# Recognizing an acidic surface on nodulation protein L

A surface rich in carboxylates is awkward to bind. Its charges are well hydrated, and a partner that covers them must make up for the water it displaces. Nodulation protein L poses this problem at a helix and its flanking loops, where acidic and nonpolar side chains intermingle.

Target sequence: MDILERMRRGELIRLDDPEYPVIEELITRAFRITGELNAGYHDAAETRAVMSELTGELIDETTWIVPPFYTDFGRFTRFGRNAFMNCGCTFMDRGGITIGDGVLIGPGVKLITENHAEEPELRRHVYGRPIVIGRKAWIGAGATVLPGVTVGENAIVAAGAVVTGDVPANAIVGGVPARVIRNIRQ

Starting nanobody sequence: EVQLVESGGGVVQPGGSLRLSCAASGFTISRYVMYWYRQAAGIERELIASIFGEEVTAYVDSVKGRFTISRDNSENTMYLQMNSLRAEDTGLYYCASPVKDRSGQYGDDHYWGQGTLVTVSS

Computed backbone of the complex, before any changes:
């Protein structure tokens, strides 16, 4: 099983792994591509083209992404149709990020799938846990979503929230740590 | 006025190769994102490849590794090299470029070519 598959499965990836140079190369590639993305001005179609190179899949024409965008990998991020992501977002996606159809992501949102080991003697090593943002969810400006979280369909994450656990479908959550405030109106 | 003219389609056996061309006039392709789409009978057009600049390329999974998008800015022409063709690659192939504006709405504002037919059959 290659290092990318081990990483995708959430295995602790050691910095001294013999295959780690594969990860380093992809990190360097991500920095090069995001550097190009974030330099100067790009229109929506140009932005999608560069983001598609970054993720390794064509992003649907209905999805709109506003630079700047930051990541150290990009290859494990997938965007659905009719999504919108505002400027200044950071996806640390080695654990996998899935953005569902119709999702709205406010400016400055952080989706963080990457952890360092809790044990001090292993602290330098990294593992990931996936984030899934369900269809039509709305992630408010400046929110942070932690590793392993699923945000349910139609849910709203209030601005500035820190989401530490799954968000039920149709819920509005807020605060640090985020708690359910109420359900959306239907 | 902007014109995109595809050529190079034809009938080819499975496993064969074709090279499609998209000649542009009325604009300079090096300044635009360029696309290839394909349309099988009874199906909506599918975006299959994009190019921005000379090195920013992306492909849909079904063609990745088999198709290569490129362009020659001195001839103002984009290409699609299609290798290891399969029956499911049969369809009309269109080149396209989005209309250049900042407010672009989803999917509605492209310049389109007329299409070139690719038939993969034994």
């Amino acid at each position: 099983m290659d290092i990318l598959e081990r990483m995708r499965r959430g295995e602790l990836i050691r910095l001294d792994d013999p295959e780690y140079p594969v990860i380093e190369e992809l990190i360097t590639r991500a920095f090069r591509i995001t550097g190009e993305l974030n330099a100067g001005y790009h229109d929506a179609a140009e932005t999608r083209a560069v983001m598609s190179e970054l993720t390794g899949e064509l992003i649907d024409e209905t999805t709109w992404i506003v630079p700047p965008f930051y990541t150290d990998f990009g290859r494990f991020t997938r965007f659905g149709r009719n999504a919108f992501m505002n400027c200044g977002c950071t996806f640390m996606d080695r654990g996998g990020i899935t953005i569902g159809d119709g999702v709205l992501i406010g400016p400055g949102v952080k989706l963080i799938t990457e952890n360092h080991a809790e044990e001090p003697e292993l602290r330098r090593h990294v593992y990931g846990r996936p984030i899934v943002i369900g269809r039509k969810a709305w992630i408010g400006a400046g929110a942070t979503v932690l590793p392993g979280v699923t945000v349910g369909e139609n849910a709203i994450v209030a601005a500035g929230a820190v989401v530490t656990g799954d968000v039920p479908a149709n819920a509005i959550v807020g605060g640090v740590p985020a708690r359910v405030i109420r359900n959306i109106r239907q | 006025e902007v014109q995109l003219v595809e050529s190079g389609g034809g009938v080819v056996q499975p496993g064969g190769s074709l090279r499609l061309s998209c000649a542009a006039s009325g604009f300079t392709i090096s300044r635009y994102v360029m696309y290839w789409y394909r349309q099988a009978a009874g199906i909506e057009r599918e975006l299959i490849a994009s190019i921005f600049g000379e090195e920013v390329t992306a492909y849909v999974d079904s063609v990745k590794g088999r198709f290569t998008i490129s362009r020659d800015n001195s001839e103002n022409t984009m290409y699609l090299q299609m290798n290891s063709l399969r029956a499911e690659d049969t369809g009309l192939y269109y080149c396209a470029s989005p209309v250049k504006d900042r407010s672009g709405q989803y999917g509605d504002d492209h310049y389109w070519g007329q299409g070139t037919l690719v038939t993969v059959s034994s």

All structures and binding effects described here come from computation, not experiment. Residues are numbered sequentially along each chain, without an antibody numbering scheme. Each design is compared with the baseline, the best design up to that point.

## The CDR2 and CDR3 loops

The starting nanobody has no reliably predicted placement on the target, so its residues have no assignable contacts. In CDR2, A58E replaces a methyl group with an acidic side chain. The design comes out behind in the prediction. Its placement is also uncertain, and contacts cannot explain the loss.

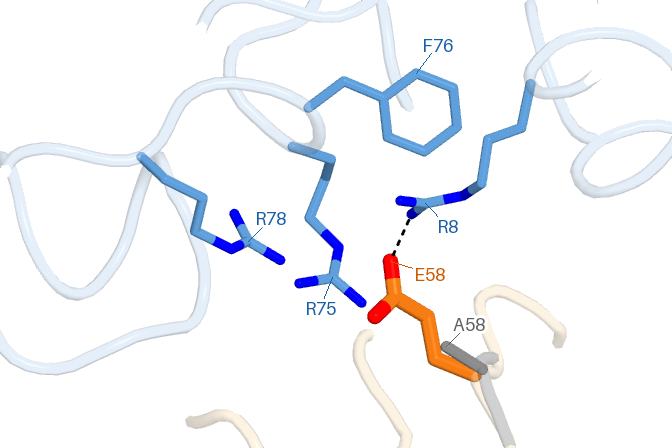
A58E near target Arg8, Arg75, Phe76 and Arg78, with the old binder laid onto the new pose, the old side chain gray, the new one orange and target residues blue. Only one of the repeated predictions is pictured each time, with dashes for its possible hydrogen bonds; the text follows the consensus of the predictions, so the two can differ.

P98V exchanges a rigid CDR3 proline, whose partners are unknown, for valine. This design also falls behind the baseline, with no dependable pose to show why.

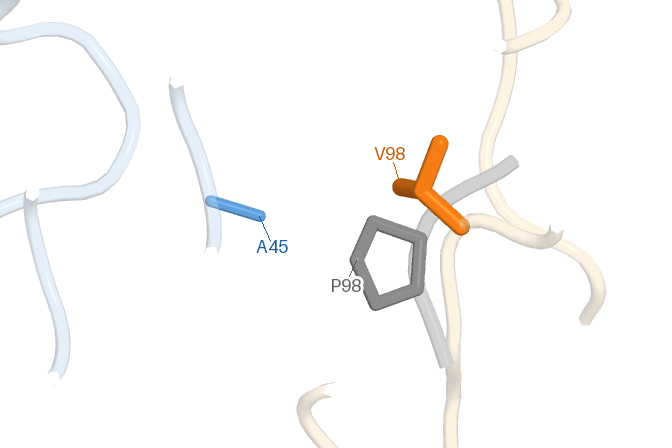
P98V beside target Ala45.

F52E puts a carboxylate in place of an aromatic ring in CDR2. The prediction puts it behind, and the binding geometry remains unresolved.

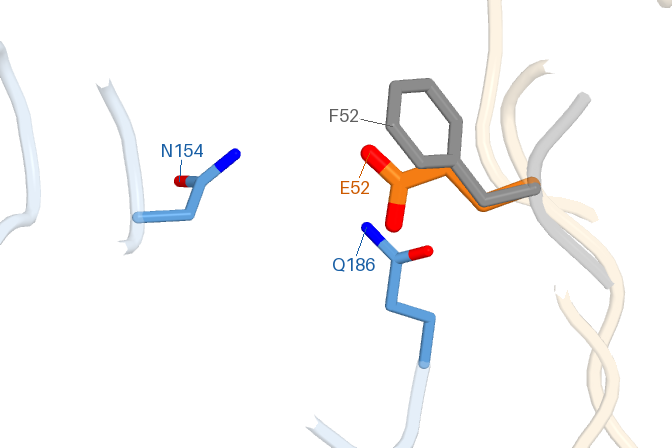
F52E near target Asn154 and Gln186, with the old binder laid onto the new pose.

Q105S shortens a polar CDR3 side chain, again with no known partner. The design comes out ahead and becomes the baseline. The nanobody now has a credible pose, yet Ser105 makes no persistent contact with the target. The benefit may be indirect, perhaps through the shape of the loop.

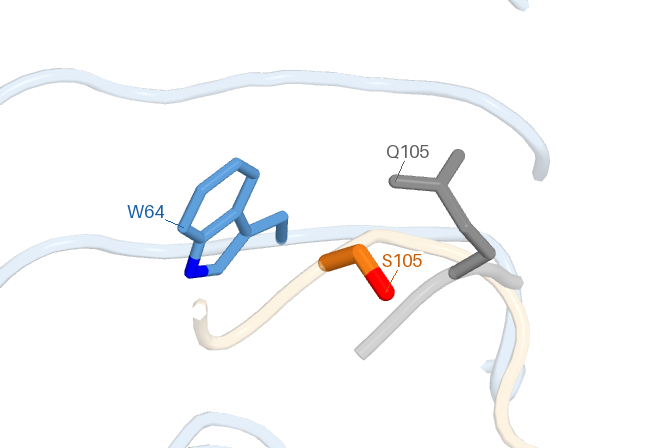
Q105S near target Trp64.

## The helix face and its flanks

R31K, F52I and S105R together alter all three binding loops. In the baseline, binder Arg31 grazes target Glu46, Ser105 has no regular partner, and Phe52 lies against target His42, Glu46, Ala49 and Val50. The combination lands far behind in the prediction and has no reliable pose. Loss of the ring is a plausible cause, although this design cannot separate the edits.

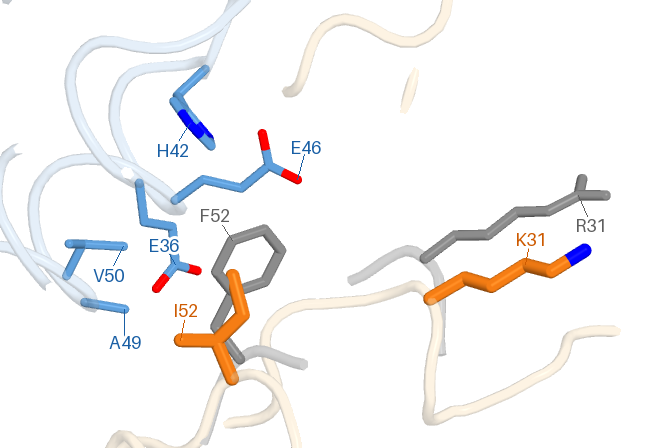
F52I and R31K with target Glu36, His42, Glu46, Ala49 and Val50.

Another design combines R31Y, K100Q and G107H. Binder Arg31 only brushes target Glu46 and Gly107 has no lasting contact, whereas Lys100 forms salt bridges with target Asp43 and Glu46. The design comes out behind, its placement uncertain. Neutralizing a lysine that serves two carboxylates could explain this, though either new ring may contribute.

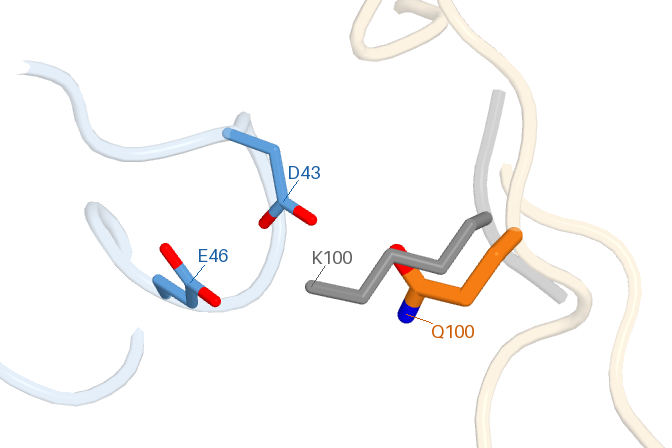
K100Q with target Asp43 and Glu46.

F52L with G53K changes both the binder ring that rests on the helix and the adjacent glycine, which has no consistent partner. The pair trails the baseline by a wide margin. Without a trustworthy pose, the loss cannot be assigned to either edit.

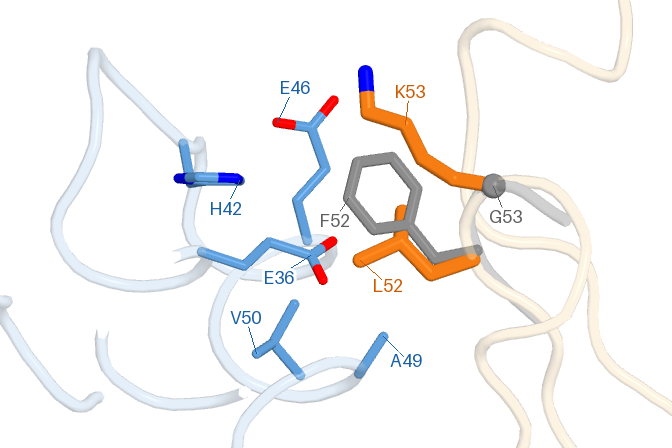
F52L and G53K laid onto the baseline pose, with target Glu36, His42, Glu46, Ala49 and Val50.

## Around target Trp64

Y106P replaces a CDR3 tyrosine that leans on target Trp64. The design comes out about level in the prediction, and the baseline stays. Pro106 holds no steady contact, so either the tyrosine contributes little or a stiffer backbone offsets its loss.

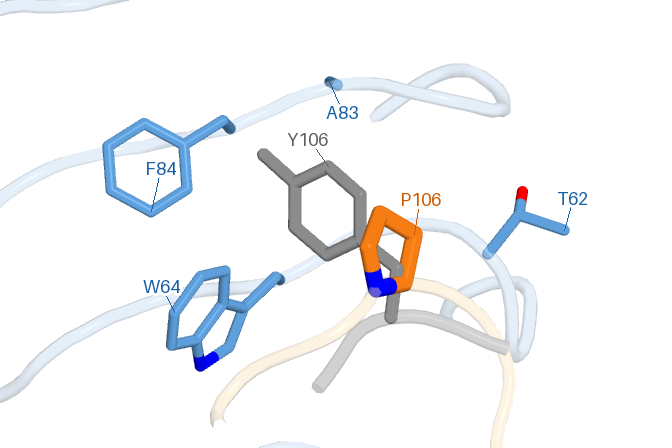
Y106P with target Thr62, Trp64, Ala83 and Phe84.

S50Y and Y106M change that same tyrosine along with binder Ser50, which just reaches target Leu58. This design finishes far behind, and its pose becomes unreliable. Since Tyr106 can be replaced without evident cost, crowding by Tyr50 is a reasonable suspicion, but methionine is not tested alone.

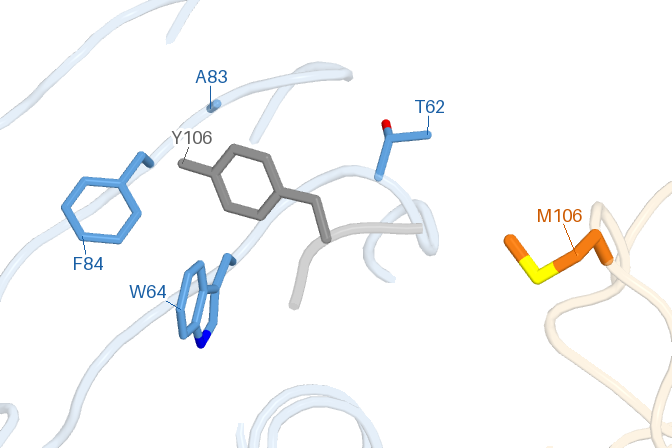
Y106M laid onto the baseline pose, with target Thr62, Trp64, Ala83 and Phe84.

## CDR2 along the helix

F52R places a positive side chain where the ring meets target His42, Glu46, Ala49 and Val50. The prediction leaves it far behind, with no settled pose. Even among acidic neighbors, charge apparently cannot substitute for the ring's nonpolar packing.

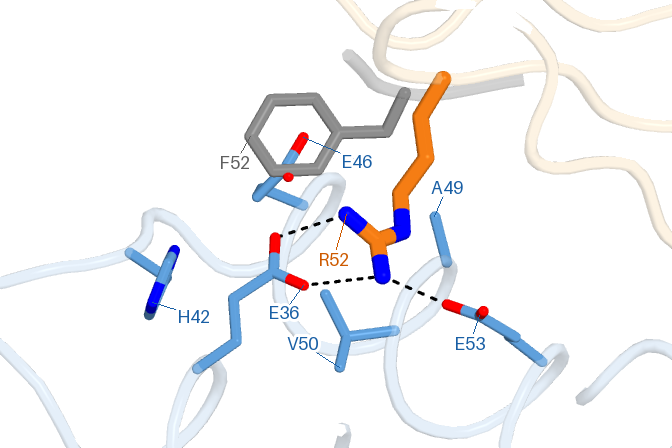
F52R with target Glu36, His42, Glu46, Ala49, Val50 and Glu53.

F52I, now alone, offers the same patch a branched hydrocarbon. It too comes out far behind and cannot be placed with confidence. Hydrophobicity therefore seems insufficient, and the reach and flat face of phenylalanine probably matter. This edit could by itself account for the earlier loss alongside R31K and S105R.

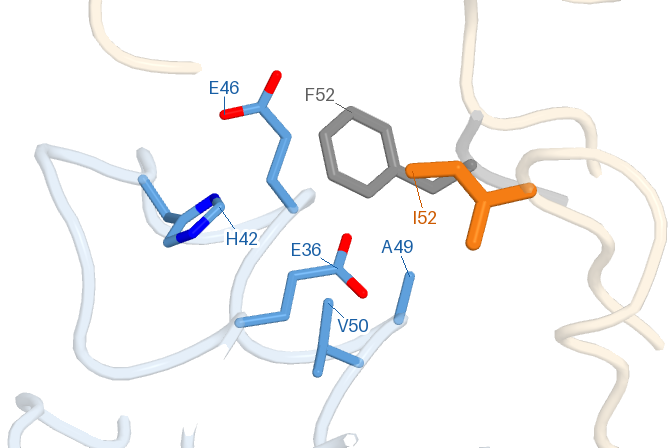
F52I with target Glu36, His42, Glu46, Ala49 and Val50.

E55P removes a binder carboxylate that lightly touches target Glu53. The design falls behind and loses its defined placement. Any relief of charge repulsion may be outweighed by the constraint that proline puts on the CDR2 backbone.

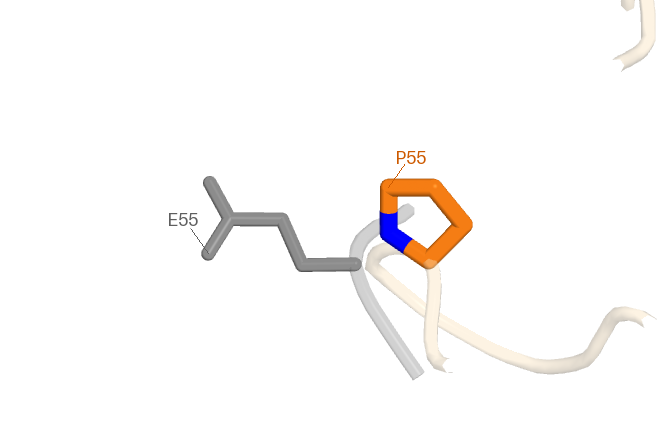
E55P, with no target residue near enough to draw.

## The edges of the site

G53K, D101S and Y106P are made together. Binder Gly53 and Asp101 have no stable partners, while Tyr106 rests on target Trp64. The design comes out ahead in the prediction, and all three edits enter the baseline. Lys53 forms a salt bridge with target Glu36, Ser101 grazes target Asp43, and Pro106 brushes target Thr62 and Trp64.

Because Y106P alone makes little difference, better charge complementarity is a likely reason, though neither charge edit is isolated. The tolerance of Lys53 here also points toward Leu52 as the trouble in their earlier pairing.

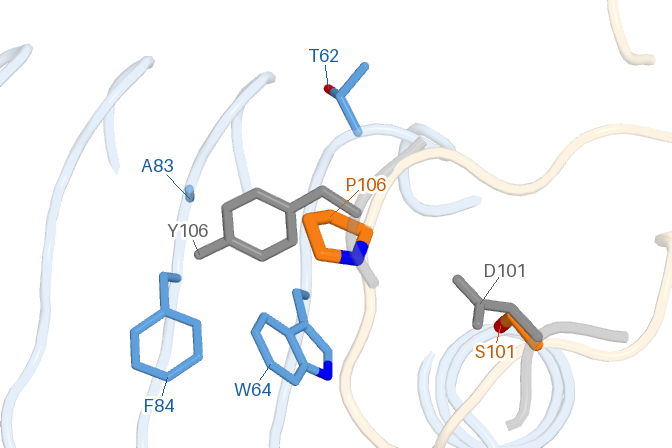
Y106P and D101S with target Thr62, Trp64, Ala83 and Phe84.

S105V and G107S flank the new proline. Binder Ser105 has no persistent contact, and Gly107 skims target Glu61. The prediction moves this design ahead, making it the baseline. Val105 now packs against target Trp64 and Pro106 gains contact with target Ala44, while Ser107 has no regular partner. Added nonpolar contact plausibly explains the gain, although the serine may help shape the loop.

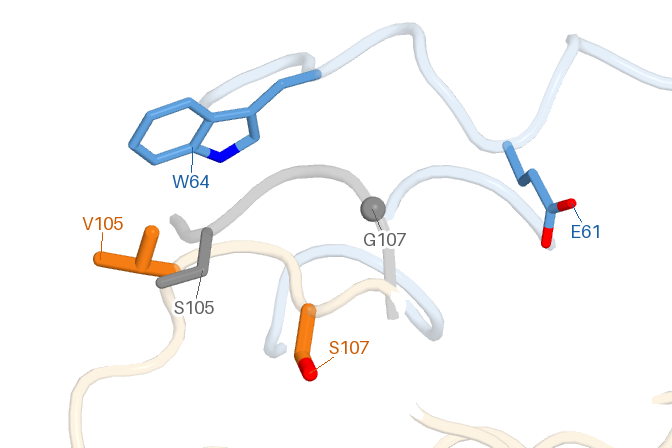
S105V and G107S with target Glu61 and Trp64.

## The helix and the loop that follows it

F52S, A58L and P98V alter three packing residues. Binder Phe52 covers its patch around target Ala49, Ala58 fits against target Ser52 and Leu58, and Pro98 sits on target Ala45. The design drops far behind, without a credible pose. Losing the ring fits the other results at position 52, but a bulkier residue at 58 or the missing proline could add to the cost.

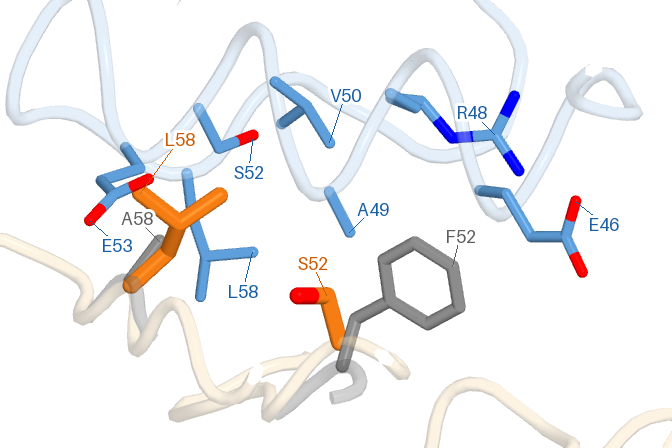
A58L and F52S laid onto the baseline pose, with target Glu46, Arg48, Ala49, Val50, Ser52, Glu53 and Leu58.

Y59W enlarges a CDR2 aromatic residue that makes glancing contact with target Glu57 and Leu58. It comes out behind in the prediction. Trp59 also reaches target Gly56, but every contact stays marginal, and none clearly explains the loss.

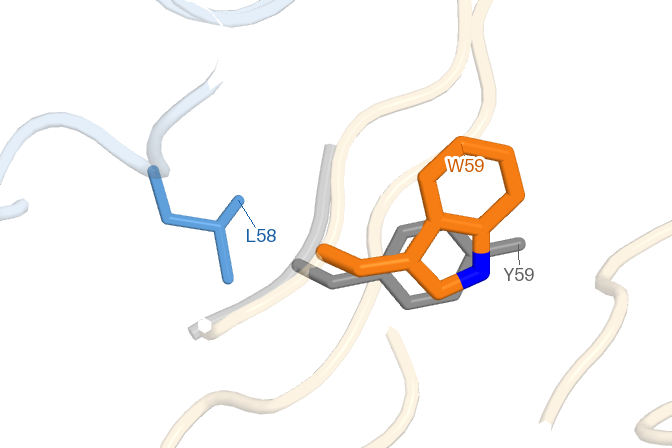
Y59W beside target Leu58.

Y35Q, V105I and H110V change CDR1 and CDR3. Binder Tyr35 lightly touches target Ala45 and Arg48, Val105 lies against target Trp64, and His110 makes a hydrogen bond to target Glu61. The prediction places this design far behind, with no dependable pose. Valine's side chain cannot preserve the hydrogen bond, which may matter, but the three effects are inseparable.

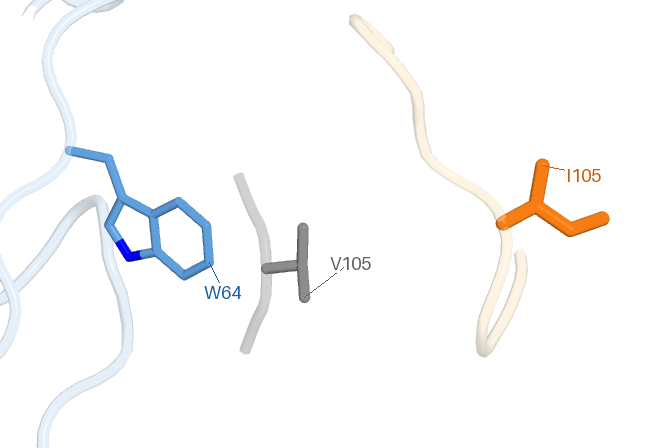
V105I laid onto the baseline pose, beside target Trp64.

## The assembled interface

The best design carries G53K, D101S, Q105V (by way of serine), Y106P and G107S. It comes out far ahead of the starting nanobody in the prediction, and its interface is modelled with moderate confidence.

Final sequence: EVQLVESGGGVVQPGGSLRLSCAASGFTISRYVMYWYRQAAGIERELIASIFKEEVTAYVDSVKGRFTISRDNSENTMYLQMNSLRAEDTGLYYCASPVKSRSGVPSDDHYWGQGTLVTVSS

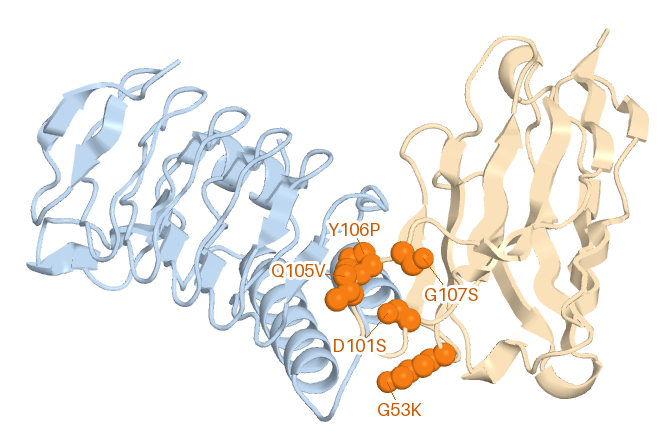
The final complex, with the target pale blue, the binder pale orange and side chains that differ from the start as orange spheres.

The predictions favor a nonpolar cover for the target helix, built around binder Phe52 on target His42, Glu46, Ala49 and Val50. Binder Val33, Val56 and Pro98 extend that cover, while Ala58 and framework Leu47 meet target Leu58. In CDR3, the compact nonpolar side chains of Val105 and Pro106 suit target Trp64.

Around this packing, the favored binder answers acidic groups with positive charges and hydrogen-bond donors. Its Lys100 pairs with target Asp43 and Glu46, its Tyr37 and His110 bond to target Glu61, and its Lys64 bonds to the backbone of target Gly56. Lysine at binder position 53 and a neutral residue at 101 are favored as part of a combined change, although the salt bridge to target Glu36 is not among the final model's main contacts. Binder Asp61 remains near target Glu57, a possible repulsion that goes untested.

Above all, the predictions discourage exchanging binder Phe52 for an aliphatic or charged residue. They also disfavor proline at 55, tryptophan at 59 and, in the starting nanobody, glutamate at 58 or valine at 98. On the weaker evidence of combined edits, they favor keeping binder positions 50 and 58 small and preserving the polar contacts of Lys100 and His110.